Student: The target is a putative signal transducing protein from Flavobacteriaceae, possibly just one domain of it: MDQHYKRIFTGNSIMAQRIVEKLQEIGITPVVKDESKSALLAGFASAMQGDQELYVNGDEAEEALKIVASVLD

The starting antibody Fv, numbered sequentially along each chain, is: VH: QVQLVQSGAEVKKPGASVKLSCKASGYNILNYLIHWVRQAPGQSLEWLGWINMGSGDTQYSQKFQDRVTITRDTSARTSYMELSSLRSGDTAVYFCARQNVGFAPKILDYWGKGTLVTVSS VL: DIQMTQSPDSLAVSLGERATINCKSSQSLYDSGVNDNYLAWYQQKPGQPPKVLIYWASIRASGVPDRFSASGSGTDFTLTISSLQAADVAVYYCHQSLSSPWTFGQGTKVEIK

Backbone model:
């Protein structure tokens, strides 16, 4: 189901997993997108260091962003 | 606790340069941009640019790019902003403020107290 | 550059009454990738740095009281203080982070009538 997804987070996999866990506690299951790059960019560019993007449905975004903010504080 | 501690007030003559500092503590600076924003007396906020404290990448306001340089020293947890060829219109309070690179709304969630720079002949 | 224009420039409101501040951008602040607007509201009390109140046009930042609300999309945005308190005396700025340079409105000074 790909309707009105909203990106709520980009960052390392440890923080992404913590956010996923908190979202699941309130019934939200985010879509996780791995931003790994090609071999030329693999390794140490910021997006290649385990960066993940989290997306939720648009109607989940308000609550999801509050969770993201609390985890990032 | 998060802190952005800025250097003390400066008085400069027209034509001089000023270099301000912003020392960060209480958080992982490598996940943040430091923005520099100024406010002339009684005026609005004016964005100068940012530096990624992790990568060292910068972006400058086109209005200021010939006169402003933003740098960082990761080991000192400090960002510096240097403004050259000062004129009386540069009199302002200069703030540093942080942005979490991972937080999608792109906001300045913590600000230093500011440094007053006075440029007078 | 995206110009941000606020109205009014100043506003005097009795304690407990509603204060409304408008902000208009010269270009749409909507981004389809996030399905939202890169519009934030900041509060600046005398002698203090700004503090974020609202982001994505309508989401209250952590610790911001319920009497602050905001709405709008595209180019027209509104900040509302439903029941003004003495602590709300400040200058309020709208701000766009859609594109460089990041720009602020000229500010709206809110004071007690």
């Amino acid at each position: 189901m790909d309707q009105h997804y909203k990106r709520i987070f980009t960052g390392n996999s440890i923080m992404a997993q913590r956010i996923v866990e908190k979202l699941q506690e309130i019934g939200i299951t985010p879509v996780v997108k791995d931003e790994s790059k090609s071999a030329l960019l693999a390794g140490f560019a910021s997006a290649m260091q385990g960066d993940q993007e989290l997306y939720v449905n648009g109607d989940e975004a308000e609550e999801a962003l509050k969770i993201v903010a609390s985890v990032l504080d | 606790q998060v802190q952005l501690v800025q250097s003390g007030a400066e008085v400069k003559k027209p034509g001089a340069s000023v270099k301000l500092s912003c020392k960060a503590s209480g958080y992982n600076i490598l996940n943040y941009l430091i923005h520099w924003v100024r406010q002339a007396p009684g005026q609005s906020l004016e964005w100068l640019g940012w530096i990624n404290m992790g990568s060292g990448d910068t972006q400058y306001s086109q209005k200021f790019q010939d006169r402003v340089t933003i740098t960082r020293d990761t080991s000192a947890r400090t960002s510096y902003m240097e403004l050259s060829s000062l004129r009386s219109g540069d009199t302002a309070v200069y703030f540093c403020a942080r942005q979490n690179v991972g937080f999608a709304p792109k906001i300045l969630d913590y600000w230093g107290k500011g440094t007053l720079v006075t440029v007078s002949s | 550059d995206i110009q941000m224009t606020q109205s009014p420039d100043s506003l005097a409101v009795s304690l407990g009454e509603r204060a409304t501040i408008n902000c208009k951008s010269s270009q749409s602040l909507y981004d389809s990738g996030v399905n939202d607007n890169y519009l934030a509201w900041y509060q600046q009390k005398p002698g203090q740095p700004p503090k974020v109140l609202i982001y994505w046009a309508s989401i209250r930042a952590s610790g911001v009281p319920d009497r602050f609300s905001a709405s709008g999309s595209g180019t027209d945005f509104t900040l509302t203080i439903s029941s003004l308190q003495a602590a709300d005396v400040a200058v309020y700025y709208c701000h766009q982070s859609l594109s460089s340079p990041w720009t602020f409105g000229q500010g709206t000074k809110v004071e007690i009538k």

Tutor: Every structure and binding effect we discuss is a computational prediction, not a measurement.

Student: What happens with VH N100H in CDR-H3, together with VL N35G in CDR-L1?

Tutor: The pair is predicted to improve binding. VH H100 rests against target L72, as the asparagine does. VL N35 only grazes target H4 and K6, whereas G35 hydrogen bonds to H4 through its backbone. Backbone-to-backbone hydrogen bonds also appear from VH A104 to target I8 and from VL V34 to target R7. Glycine's flexibility may help the loop settle beside that target strand, but neither swap can be credited alone. Both enter the parent sequence.

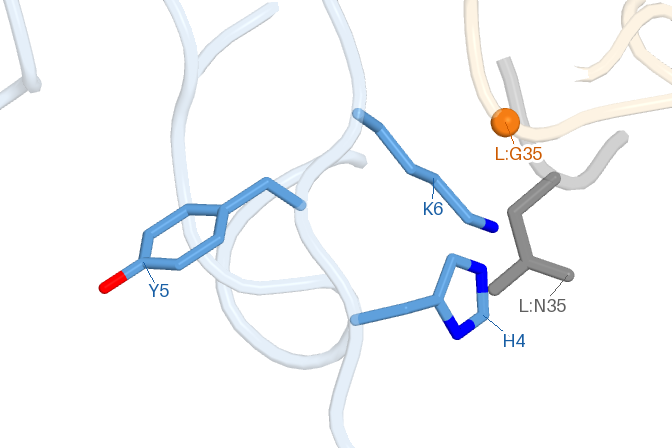
VL N35G near target H4, Y5 and K6, with the old side chain gray, the new one orange and target residues blue. Only one of the repeated predictions is pictured each time, with dashes for its possible hydrogen bonds; the text follows the consensus of the predictions, so the two can differ.

Student: What about VL V34L, next door in CDR-L1?

Tutor: Predicted binding is weaker. Both valine and leucine touch target R7, but leucine loses the backbone hydrogen bond to it. Valine branches close to the backbone and favors an extended shape, which may suit pairing with a strand. V34 stays.

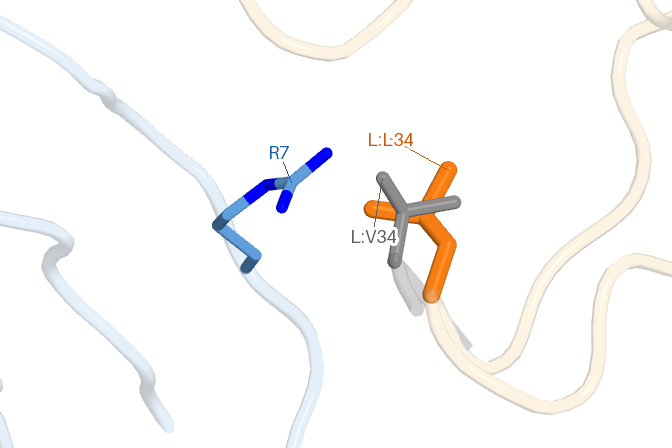
VL V34L beside target R7.

Student: And VH A104S, in CDR-H3?

Tutor: That design ranks far lower. A104 sits against target I8 and hydrogen bonds to it, backbone to backbone. With serine, the complex cannot be placed reliably, so there are no new contacts to interpret. Possibly a hydroxyl is costly to bury against a nonpolar isoleucine. The parent sequence keeps alanine.

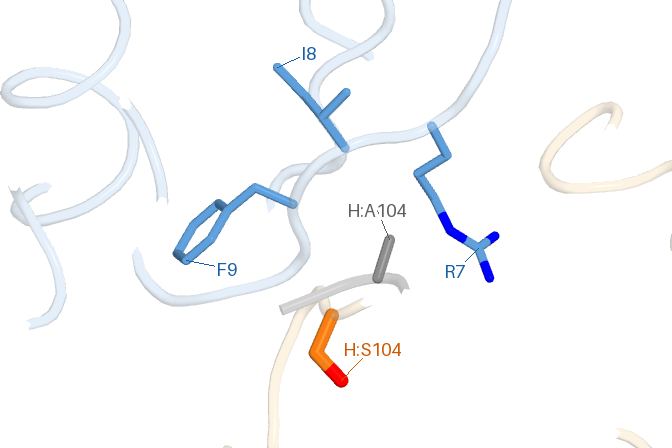
VH A104S laid onto the earlier design's pose, with target R7, I8 and F9.

Student: How does VH H100F fare?

Tutor: It is predicted to bind much more weakly. H100 touches target L72, and phenylalanine might seem a natural partner for leucine, yet no dependable binding arrangement emerges. Asparagine and histidine are both smaller and more polar, so size or hydrogen bonding may matter here. H100 remains.

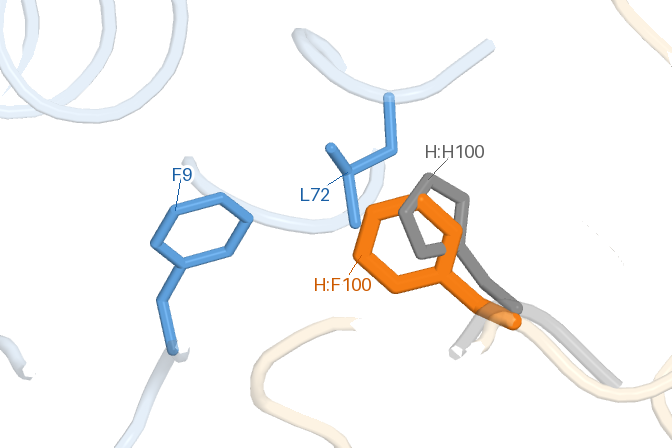
VH H100F overlaid on the earlier design's pose, near target F9 and L72.

Student: What does VH G102Q do, in the same loop?

Tutor: It is predicted to strengthen binding. Glycine offers only a backbone hydrogen bond to the backbone of target T10. Glutamine preserves that and adds contact with target F9, T10, G11 and L72. It probably fills vacant space between the strand and the helix, with an amide tip that can tolerate water. Q102 joins the parent sequence.

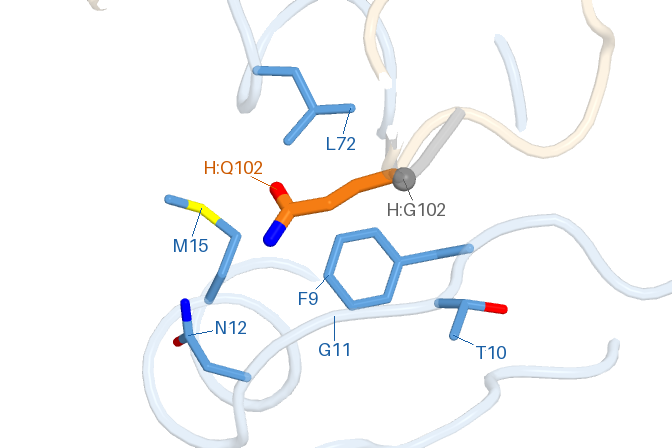
VH G102Q among target F9, T10, G11, N12, M15 and L72.

Student: Back in CDR-L1, what comes of VL G35Y?

Tutor: The design ranks much lower. Tyrosine lies against target Y5, K6 and Y55, but glycine's backbone hydrogen bond to target H4 disappears. Touching more of the target is no guarantee of a better fit. The loop may need a bend that glycine makes easily and a bulky residue resists, so G35 is retained.

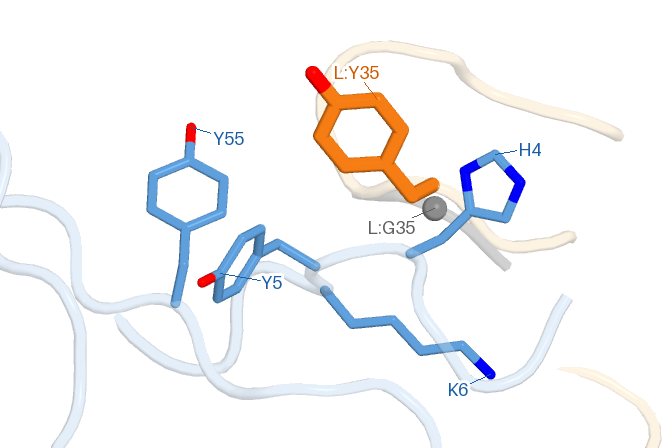
VL G35Y with target H4, Y5, K6 and Y55.

Student: Suppose VH Q102L comes with VL D36S, in CDR-L1?

Tutor: Together they are predicted to impair binding. VH L102 still touches target F9 and L72, but loses G11 and T10, including the backbone hydrogen bond. VL S36 makes a hydrogen bond to target K6 where aspartate has side-chain packing and a salt bridge. VH A104 also loses its backbone bond to target I8.

Student: Does anything form in exchange?

Tutor: The VL G35 backbone bonds to target K6, VL W56 reaches target I8, and VL I59 reaches target A61. These apparently fail to offset the lost strand pairing and charge attraction, though the two swaps' effects cannot be separated. Neither is kept.

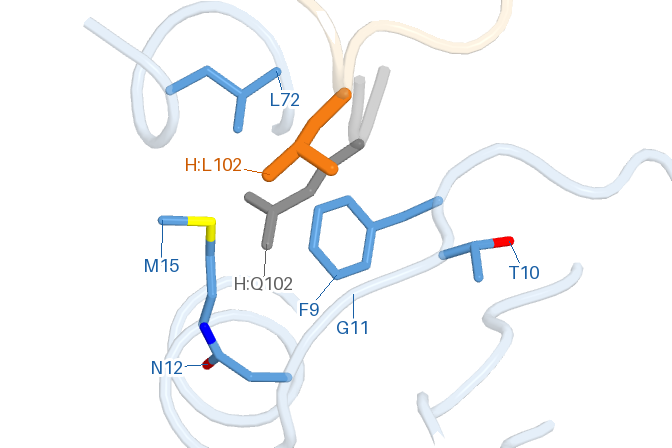
VH Q102L with target F9, T10, G11, N12, M15 and L72.

Student: What is the result of VH H100Y?

Tutor: Predicted binding is far weaker. As with phenylalanine, histidine's contact with target L72 gives way to an uncertain placement of the whole complex. Adding a polar hydroxyl does not rescue the larger ring, which suggests limited room or a need for histidine's particular hydrogen-bonding geometry. We keep H100.

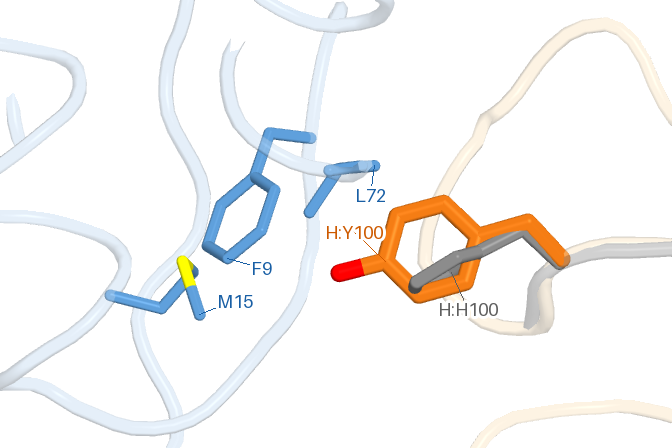
VH H100Y laid onto the earlier design's pose, with target F9, M15 and L72.

Student: And VH F103M, in the middle of CDR-H3?

Tutor: This swap is predicted to weaken binding greatly. F103 lies across L65, V68, A69 and L72, a nonpolar face of a target helix. Methionine retains only A69, although VH A104 gains contact with target R7. A thin, flexible chain probably cannot cover that face as a broad ring does. The swap is dropped.

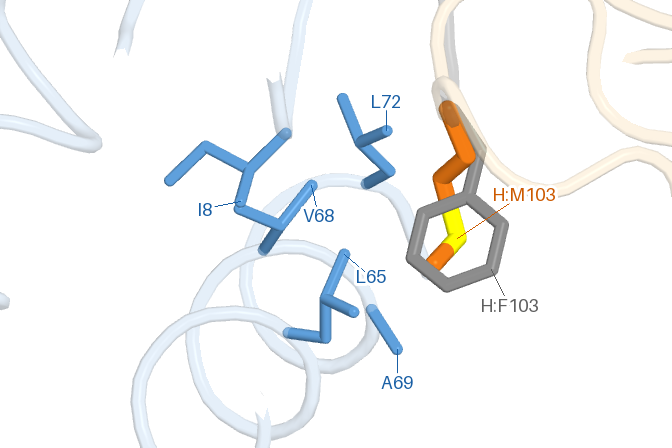
VH F103M with target I8, L65, V68, A69 and L72.

Student: How does VH F103L compare with the parent sequence?

Tutor: It ranks lower, though the drop is smaller than with methionine. Leucine holds target V68 and L72 but lets go of L65 and A69, and VH A104 again picks up target R7. Both replacements are hydrophobic, so shape and coverage seem to matter too. F103 stays.

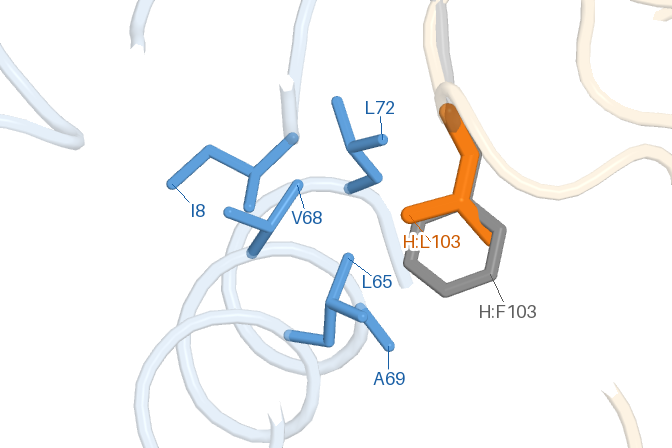
VH F103L with target I8, L65, V68, A69 and L72.

Student: What about VL Y30H, in CDR-L1?

Tutor: Predicted binding is essentially unchanged. Tyrosine touches target H4, while histidine makes no lasting contact, and the VL G35 backbone bond to H4 goes too. That suggests H4 contributes little, and that G35 may matter more for loop shape than for that bond. The parent sequence keeps Y30.

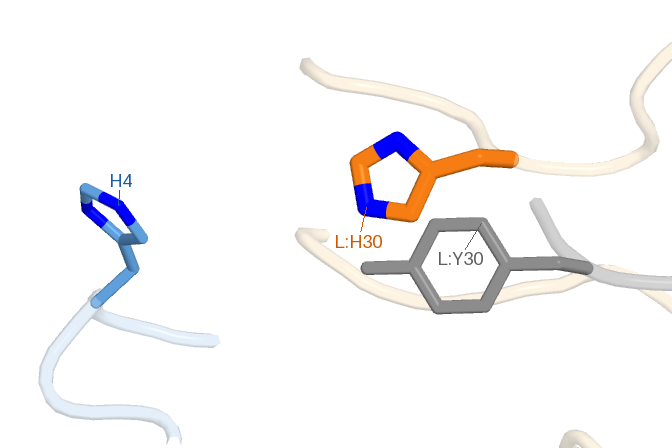
VL Y30H beside target H4.

Student: In CDR-L2, what does VL W56Y do?

Tutor: The design is predicted to bind more tightly. Tryptophan leans on target K6 and L65. Tyrosine gives up K6, keeps L65 and hydrogen bonds to the backbone of target R7. Meanwhile VH A104 gains contact with R7, and the VL G33 backbone bonds to target R7 and Y55. The slimmer ring and its hydroxyl may let the neighboring loops sit closer to the target's strands. Y56 goes into the parent sequence.

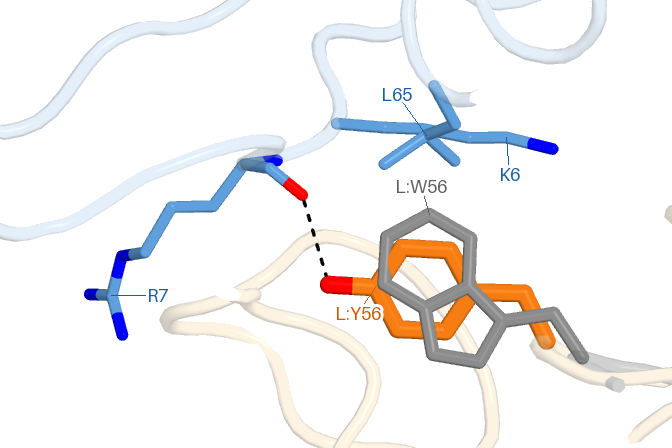
VL W56Y with target K6, R7 and L65.

Student: How about VH P105L in CDR-H3, plus VL R60H in CDR-L2?

Tutor: That combination ranks far lower. In the parent sequence, VH P105 touches target L65 and VL R60 forms a salt bridge with target E62. The variant has no trustworthy bound arrangement. Losing proline may loosen the loop, and histidine, shorter and mostly neutral, is a poor substitute for arginine in a salt bridge. Either or both could be responsible, and neither is carried forward.

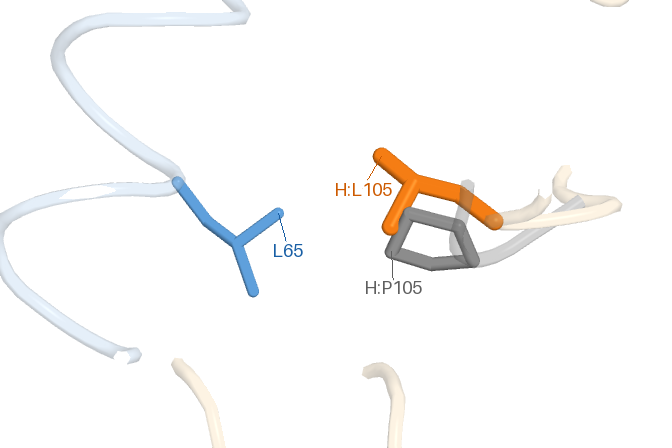
VH P105L overlaid on the earlier design's pose, beside target L65.

Student: And VL S100A, in CDR-L3?

Tutor: It ranks about level with the parent sequence. Neither serine nor alanine touches the target consistently, so removing the hydroxyl presumably costs and gains little. S100 is left in place.

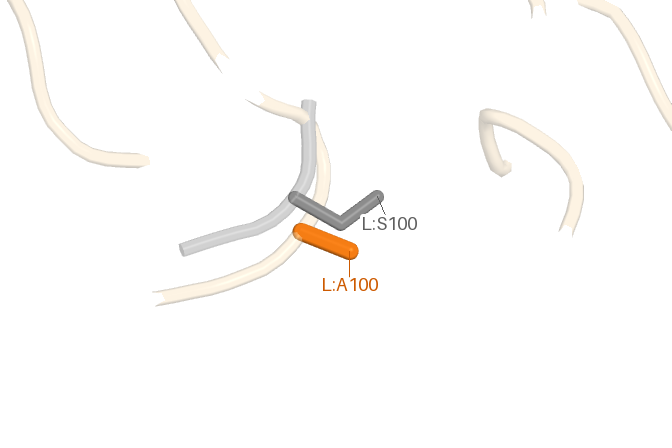
VL S100A, with no target residue close enough to be drawn.

Student: What happens with VL Y56R?

Tutor: It is predicted to impair binding severely. Tyrosine touches target L65 and bonds to the target R7 backbone, but with arginine the antibody's position becomes uncertain. Arginine lacks the aromatic ring that tryptophan and tyrosine share, and its positive charge may be unwelcome near target K6 and R7. Y56 stays.

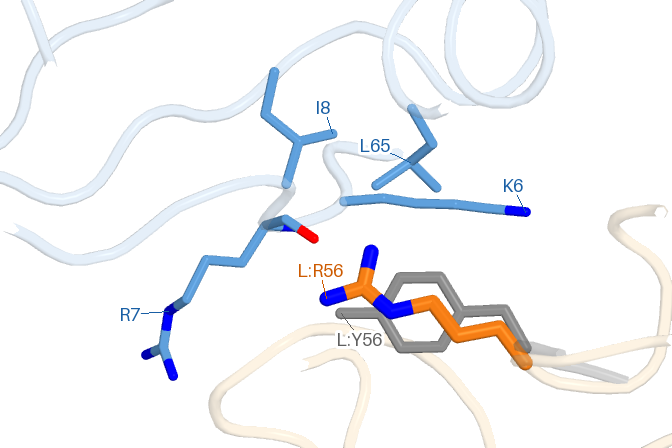
VL Y56R laid onto the earlier design's pose, with target K6, R7, I8 and L65.

Student: Which design is best overall?

Tutor: The one carrying VH N100H and G102Q with VL N35G and W56Y. It ranks far higher than the start, and its interface is predicted with confidence.

Its sequence is: VH: QVQLVQSGAEVKKPGASVKLSCKASGYNILNYLIHWVRQAPGQSLEWLGWINMGSGDTQYSQKFQDRVTITRDTSARTSYMELSSLRSGDTAVYFCARQHVQFAPKILDYWGKGTLVTVSS VL: DIQMTQSPDSLAVSLGERATINCKSSQSLYDSGVGDNYLAWYQQKPGQPPKVLIYYASIRASGVPDRFSASGSGTDFTLTISSLQAADVAVYYCHQSLSSPWTFGQGTKVEIK

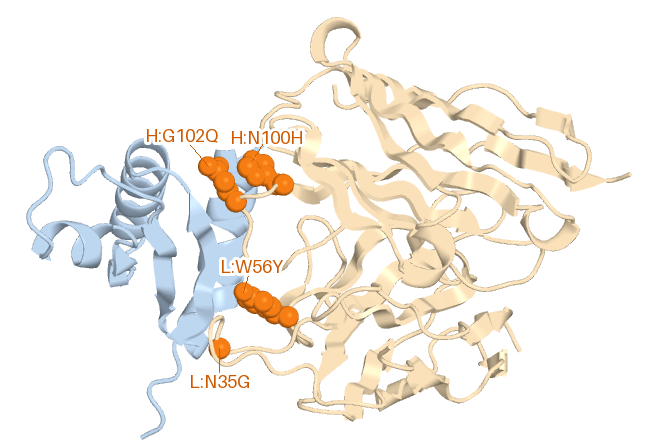
The whole final complex, with the target pale blue, the binder pale orange and side chains that differ from the start as orange spheres.

Student: So what does this target want from a binder?

Tutor: The predictions favor covering its nonpolar helix face, from L65 to L72, while pairing with the backbone of its neighboring strand. On the helix, they favor a broad aromatic ring at VH 103 and a modest polar ring at VH 100. Along the strand, VH Q102, VH A104 and VL V34 bond to target T10, I8 and R7, respectively. Those positions suit a long polar side chain, a small nonpolar one and a compact branched one, with flexible glycine at VL 35. Tyrosine at VL 56 links the two surfaces by touching target L65 and bonding to R7.

The models also support keeping VH P105 and the salt bridges from VL D36 to target K6 and VL R60 to target E62, though these positions change only in paired swaps. VL 30 and VL 100 appear more tolerant. The predictions disfavor larger rings at VH 100, methionine or leucine at VH 103, serine at VH 104, leucine at VL 34, bulk at VL 35 and positive charge at VL 56.